The target is a putative phage lysozyme from Campylobacter, or possibly one domain of it: MWVDGDKAVKVEINRDIGILRIRAFMCAIKYGEGTAGTNGYEINVGGKLFTRDYGKDFSDHPRYYVKSVNSTAAGAYQIMPDTWDMILKNHGKTYSITDFSPANQDKACLVLIKHTRGALNLIINGKIDEAVRSRTDNKFKRLHYEWASMPDSPYGQRTITMEKFMEYYMYHLELEKRDISDLAIDDEEIKRFLD

The starting binder is a nanobody of 125 residues: QVQLVESGGGSVQAGGSLRLSCVASGDINSLRLMGWFRQAPGKEREGVAALKVIGGTTYYADSVKGRFTVSLDNAKNTVYLQMNSLKPEDTALYYCAAGVDGRNGRLNVERYAYWGQGTQVTVSA

Backbone model:
């Protein structure tokens, strides 16, 4: 920590890197969920697009059940309808989440990270493995309980290694540092999640 | 390595509508921002409307909000500008632009690396 002008610059840099780490983490989630790329916000579980293939739009969670995988998950973060409804009920006013738009899907991801799993500050501080897998006690479950594709997720589904997750995270962190992003959300909306 | 080709410009009377199109080709998978800029004679080039390629978030200059709509057809690699309720002050050379810099949506010229040749829009009183 520096004194005078150096202190002010160091604090500003630390806040900037925290936002970039959050953004990179969210991109790594999309990679693990198979929703990276241009149409990721439209992906219904099973791989079809709820817009093109099921006649839905972004006004609400599409709520389209896919029998073959016994799931209704949708969007870039593969959120279930009940989870979506809880997010709207408990946090919709706070973060201006009113529809299932790509930017609001990003906000919903942040709600789950911050409020459901208490992992946002871990990500801000660069403690990525802890954000995914750490347990503080039996009551706290981190992000690998939220997304089944994450390292050591307990659901018995195909997962990626922590090494691969870190690879995606670091790749996107370098892109975000260069202002290259695969997220719909702007920094100003992410700042609303910071205390 | 990215080419942008505009079309749809022309002359209309005030209150009229036009739709501009811009087809992107080449190394387009790296693009993150697409937008429309305009330049009237004797003025600096200014941002009109833009969108994020991923996620579709849109941004508009205050002077065109509610009258202009930017959109993207990913299948055709085409960005559109629907211009309604046109005014004489909308008269300008309109440029399609694209950039790789998409973390925050911006209407700043310097964020766009690729440019079309422009299409003229003329609005008569």
């Amino acid at each position: 920590m520096w004194v005078d002008g150096d202190k002010a610059v160091k604090v500003e840099i630390n806040r900037d890197i925290g936002i970039l780490r959050i953004r990179a983490f969210m991109c790594a989630i999309k990679y693990g969920e198979g929703t990276a790329g241009t149409n990721g916000y439209e992906i219904n579980v099973g791989g079809k697009l709820f817009t093109r293939d099921y006649g839905k739009d972004f006004s609400d969670h599409p709520r389209y059940y896919v029998k073959s995988v016994n799931s209704t998950a949708a969007g870039a973060y593969q959120i279930m309808p009940d989870t979506w409804d809880m997010i709207l009920k408990n946090h919709g006013k706070t973060y201006s989440i009113t529809d299932f738009s790509p930017a609001n899907q990003d906000k919903a991801c942040l709600v789950l990270i911050k409020h459901t799993r208490g992992a946002l500050n871990l990500i801000i501080n660069g403690k990525i493995d802890e954000a995914v897998r750490s347990r503080t006690d039996n009551k706290f479950k981190r992000l690998h309980y939220e997304w089944a594709s994450m390292p050591d997720s307990p659901y018995g589904q195909r997962t990626i290694t922590m090494e691969k997750f870190m690879e995606y995270y670091m790749y996107h962190l370098e892109l975000e540092k260069r202002d290259i992003s695969d997220l719909a959300i702007d920094d100003e909306e992410i700042k609303r999640f910071l205390d | 390595q990215v080419q942008l080709v505009e079309s749809g410009g022309g002359s209309v009377q005030a209150g009229g509508s036009l739709r501009l199109s811009c087809v992107a080709s080449g190394d387009i998978n790296s693009l993150r921002l697409m937008g429309w800029f305009r330049q009237a004679p004797g003025k600096e080039r200014e941002g009109v409307a833009a969108l994020k390629v991923i996620g579709g978030t849109t941004y508009y200059a205050d002077s065109v909000k509610g009258r202009f709509t930017v959109s993207l057809d990913n299948a055709k690699n085409t960005v559109y500008l629907q211009m309604n309720s046109l005014k004489p002050e909308d008269t300008a050379l309109y440029y399609c632009a694209a950039g790789v810099d998409g973390r925050n949506g911006r209407l700043n010229v310097e964020r766009y690396a690729y440019w079309g040749q422009g299409t003229q829009v003329t609005v008569s009183a």

The site centres on the target's acidic stretch from E176 to E188, most of which is loop, with the helical residues L20, R23 and Y41 nearby. The nanobody, numbered sequentially along its chain rather than by an antibody convention, meets it with R32 of CDR1, several CDR2 residues and much of CDR3. All structures and outcomes here are computed, so every statement about binding reflects how a modelled interface is rated, not an experiment. Each mutant is built on and compared with the reference, the best design up to that point, which is initially the starting nanobody.

The first mutant, G55R/Y59F, alters CDR2. G55 only grazes the target's Y41, P102 and A184, while Y59 lies against target D186 and hydrogen-bonds to it. The mutant ranks far lower, and the model finds no reliable placement for it. Arginine may be too large for the space at position 55, and phenylalanine lacks tyrosine's hydrogen-bonding hydroxyl, but the two effects cannot be separated.

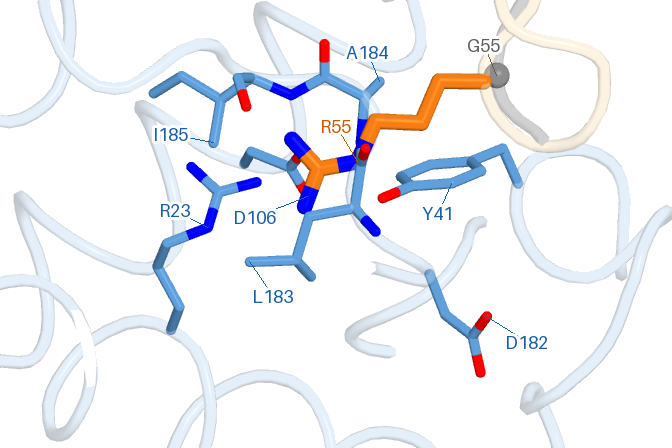
G55R, overlaid on the reference pose near target Y41 and D182 to I185, with the old side chain in gray, the new one in orange and target residues in blue. Dashes in these pictures mark polar contacts in a single prediction; the description keeps to bonds found in a majority of the models.

G102S adds a small polar side chain in CDR3, where the glycine makes a main-chain hydrogen bond with the backbone of target D179. Predicted affinity falls sharply, and no dependable complex emerges. The loop in this design may need glycine's flexibility, although there are no contacts from which to judge.

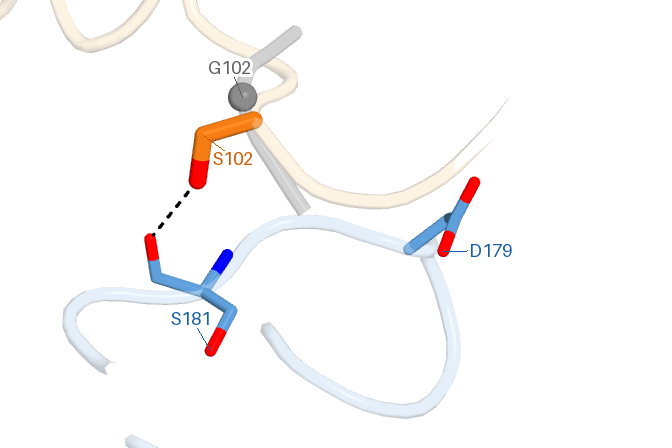
G102S beside target D179 and S181.

G55M/R103M puts methionine in both CDR2 and CDR3. Unlike the lightly engaged G55, R103 forms salt bridges with target D179 and D187, hydrogen-bonds to the backbone of E176 and lies against L20, R23 and S181. The predicted effect is strongly negative, with the binding mode left uncertain. Methionine keeps much of arginine's length but none of its charge, a likely handicap among aspartates, though the added bulk at position 55 may also contribute.

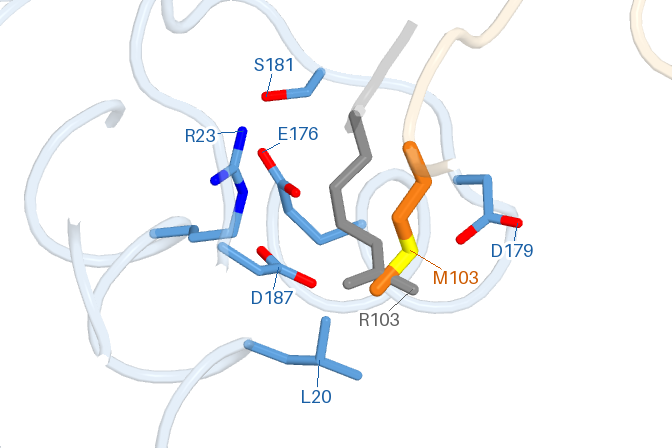
R103M, overlaid on the reference pose among target L20, R23, E176, D179, S181 and D187.

V53P replaces a CDR2 valine that has no persistent contact with the target. This mutant ranks far below the reference and cannot be docked with confidence. Proline restricts the backbone and removes an amide hydrogen, so it may displace the adjacent binder residues K52, which pairs with target D186, and I54, which rests on D182.

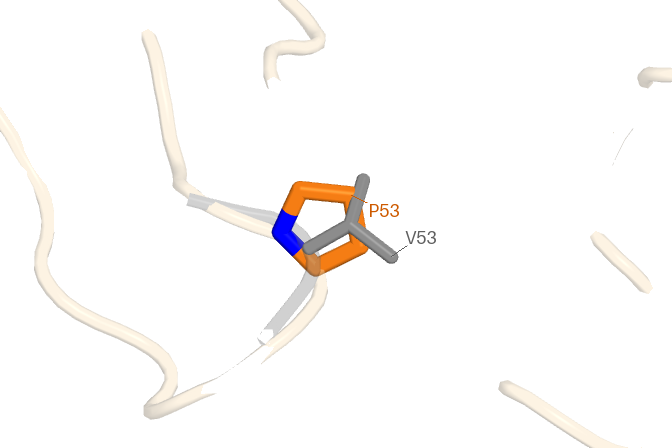
V53P, overlaid on the reference pose, with no target residue close enough to be drawn.

R103P changes the CDR3 arginine alone, a residue that holds target D179 through both its side chain and its main chain. Predicted affinity drops steeply, and again no trustworthy pose is found. Proline can neither make the salt bridges nor donate a backbone hydrogen bond, and either loss could matter.

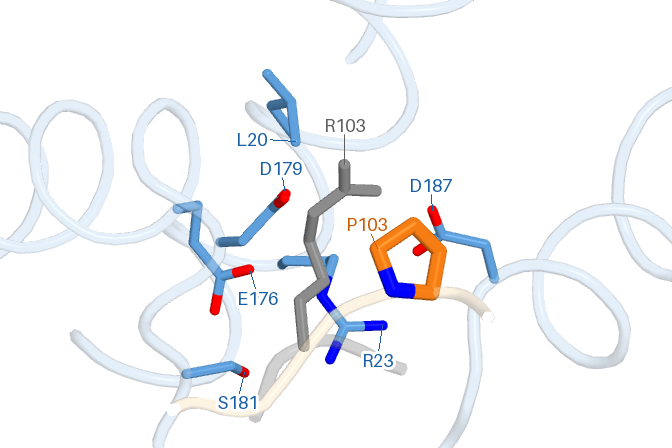
R103P, overlaid on the reference pose near target R23, E176, D179 and D187.

D101K/G105A makes a pair of replacements in CDR3. D101 sits against target D179, bringing negative charges together, and G105 hydrogen-bonds through its backbone to target D186. The mutant ranks higher and becomes the reference. K101 still lies against D179, though without a salt bridge, and A105 preserves the bond to D186. In the rest of the binder, R103 gains a backbone hydrogen bond to D179 and Y59 loses contact with D186. Relief of charge repulsion is a plausible explanation, but alanine might also steady the loop, and neither replacement is tested alone.

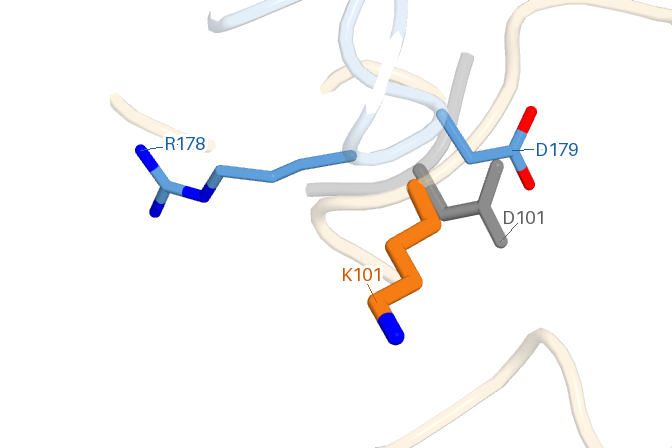
D101K beside target R178 and D179.

S30I exchanges a CDR1 serine, which makes no lasting contact with the target, for a larger hydrophobic residue. The predicted effect is positive, and the replacement is carried forward. I30 does not engage the target either, and binder R103 gives up its newly acquired bond to D179. The contacts do not explain the gain, which may arise indirectly from the shape of CDR1.

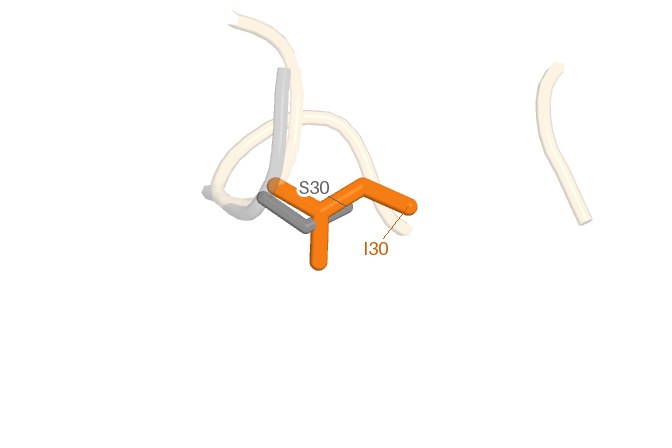
S30I, with no target residue near enough to be shown.

R32Y/G102H introduces rings in CDR1 and CDR3. R32 forms a salt bridge with target D182, and G102 bonds to the main chain of D179. The mutant ranks much lower, and its position on the target is unresolved. Tyrosine cannot supply the charge for D182, and histidine may crowd the closely apposed backbones, so either replacement could be responsible.

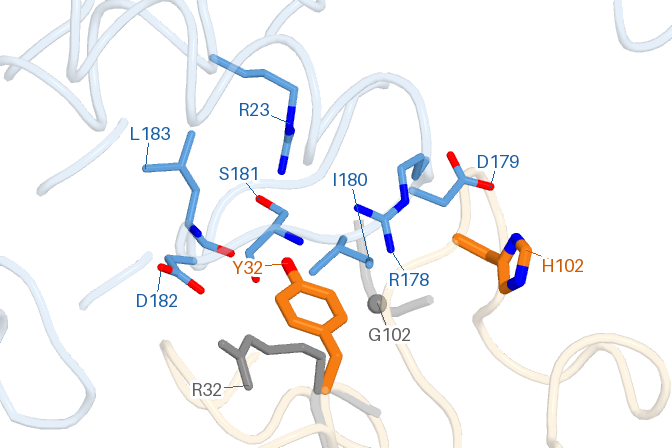
R32Y/G102H, overlaid on the reference pose along target R178 to L183.

A113S adds a hydroxyl late in CDR3, at an alanine with no stable target contact. Predicted affinity is essentially unchanged, and the reference retains alanine. The serine also stays clear of the target, consistent with a position that tolerates a small change.

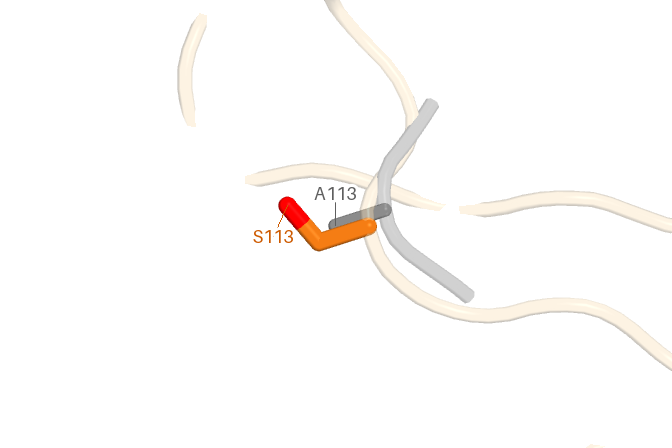
A113S, with no target residue within drawing distance.

G55N changes only the CDR2 glycine that brushes target Y41, P102 and A184. Here the predicted effect is negative, and the glycine stays. The asparagine does fit against all of these residues and hydrogen-bonds to the backbone of target L183, while binder R111 settles against D179. However, binder K52 loses its own bond to L183 and its packing against A184, as well as its proximity to the like-charged R23. The new side chain appears to gain contacts at the expense of K52. Together with the arginine and methionine mutants, this suggests that position 55 is best left without a side chain.

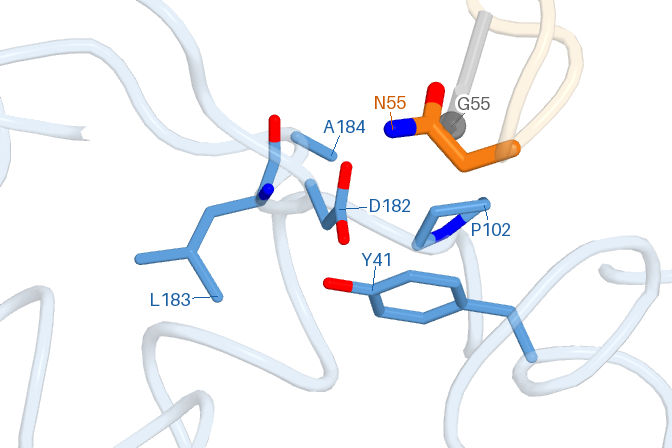
G55N among target Y41, P102, D182, L183 and A184.

N104L/R111V makes two polar CDR3 residues hydrophobic. N104 lies against target D186 and D187 and hydrogen-bonds to both the side chain and backbone of D187, while R111 forms a salt bridge with D179. Predicted affinity falls a long way. L104 now rests on D179, and V111 no longer holds the target. Binder A105 loses its bond to D186 and R103 loses its bond to R23 and its packing on S181, although Y59 regains D186. Removing polar partners from this acidic surface probably accounts for the fall, but the share of each replacement is unknown.

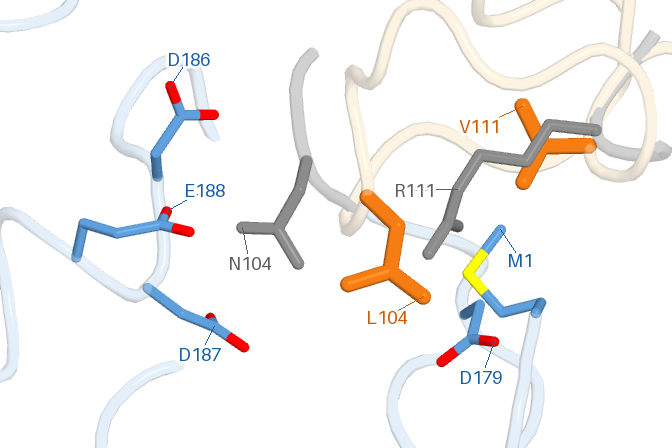
N104L/R111V near target D179, D186, D187 and E188.

N104Y replaces the same asparagine, the partner of target D187, with a larger residue that can still form hydrogen bonds. It ranks far lower than the reference. Tyrosine keeps a bond to D187 but loses the backbone bond and the snug fit against D186 and D187. Binder K52 loses its contacts with A184 and I185, and R103 leaves L20 while gaining a salt bridge with E176. The position therefore seems to require compactness as well as polarity.

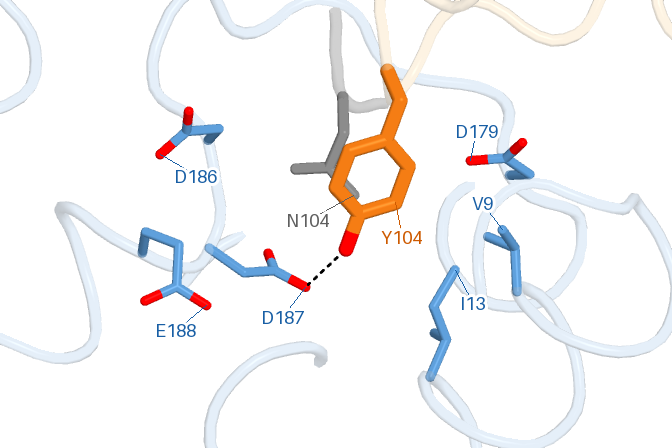
N104Y near target V9, I13, D186, D187 and E188.

G102I places a branched hydrophobic side chain where the binder's main chain bonds to that of target D179. The predicted effect is large and negative, and the model settles on no credible complex. As with histidine, the side chain is probably too bulky for so close an approach.

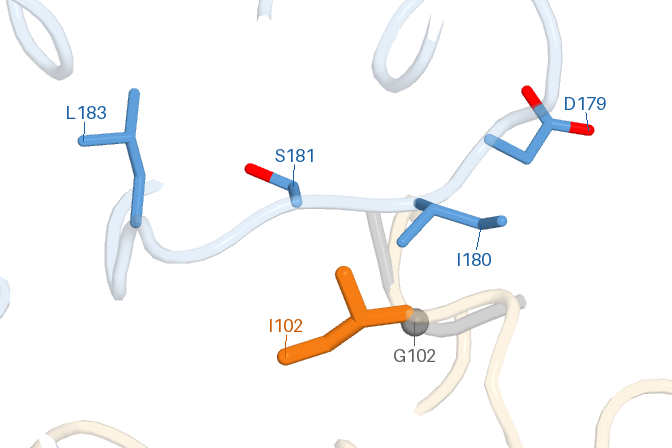
G102I beside target D179, I180, S181 and L183.

G102S is now made on a reference containing S30I/D101K/G105A, in which the glycine still bonds to the backbone of target D179. Predicted affinity rises, and this mutant becomes the reference. Serine keeps that bond and adds one to the backbone of target S181. Binder V100 comes to rest on I180, and both Y59 and the backbone of N104 bond to D186, while K52 loses its bonds to A184 and I185 and R103 its bond to R23. Since the same replacement ranks far lower in the starting nanobody, its value depends on context. The intervening replacements, perhaps those nearby in CDR3, may position the loop so that a small hydroxyl-bearing side chain fits.

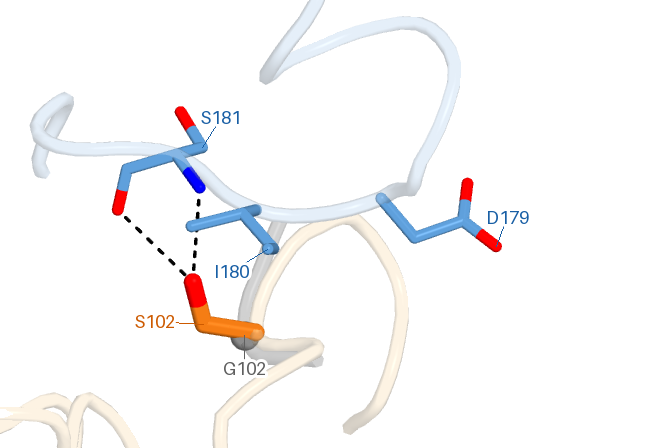
G102S beside target D179, I180 and S181.

R103G removes the side chain that bridges target D179 and D187, bonds to the backbone of E176 and lies against L20 and R23. The mutant ranks far lower and is not retained. Glycine offers only a backbone bond to D179, and the loss spreads: binder V100 leaves I180, and N104 loses its bonds to D186 and the backbone of D187. Renewed CDR2 contacts with A184, I185 and D186 do not compensate. In agreement with the methionine and proline mutants, the arginine side chain appears to anchor CDR3.

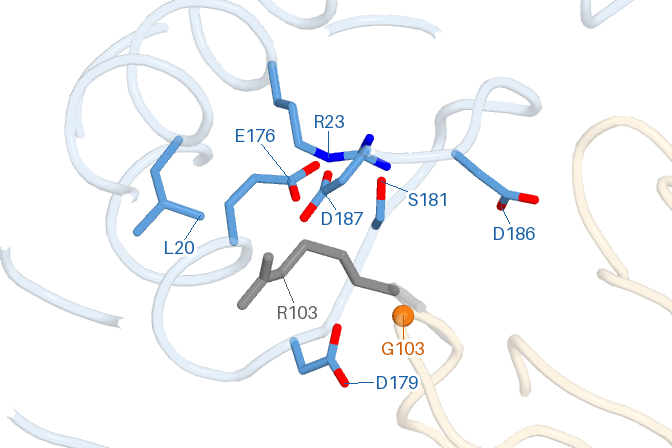
R103G among target L20, R23, E176, D179, S181, D186 and D187.

The best design overall is S30I/D101K/G102S/G105A, which ranks far higher than the starting nanobody and has a confidently predicted interface: QVQLVESGGGSVQAGGSLRLSCVASGDINILRLMGWFRQAPGKEREGVAALKVIGGTTYYADSVKGRFTVSLDNAKNTVYLQMNSLKPEDTALYYCAAGVKSRNARLNVERYAYWGQGTQVTVSA

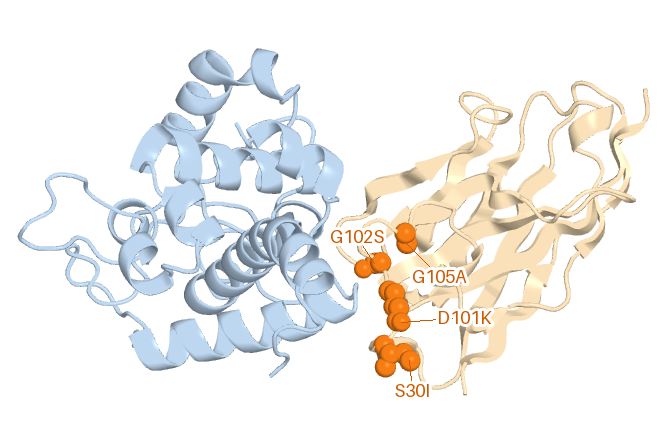
The whole final complex, with the target in pale blue, the binder in pale orange and the side chains that differ from the start as orange spheres.

For this target, the predictions favor a binder that meets the acidic stretch with positive charge and closely fitted hydrogen bonds. Binder R103, paired with target D179 and D187, is the best-supported anchor, and position 104 favors the compact, polar asparagine against D187. In the final model, binder R32, K52, R106 and R111 also form salt bridges, with target D182, D186, E188 and D179 respectively, although none is tested in isolation. Lysine at binder position 101 with alanine at 105 is preferred to the original aspartate and glycine, and isoleucine at 30 helps for reasons the contacts do not reveal. Position 102 needs a small residue, with serine favored only once those other replacements are present, and position 55 favors glycine. The predictions argue against bulk at binder positions 55, 102 and 104, proline at 53 or 103, and trading the charged or polar partners of the target's aspartates for nonpolar side chains.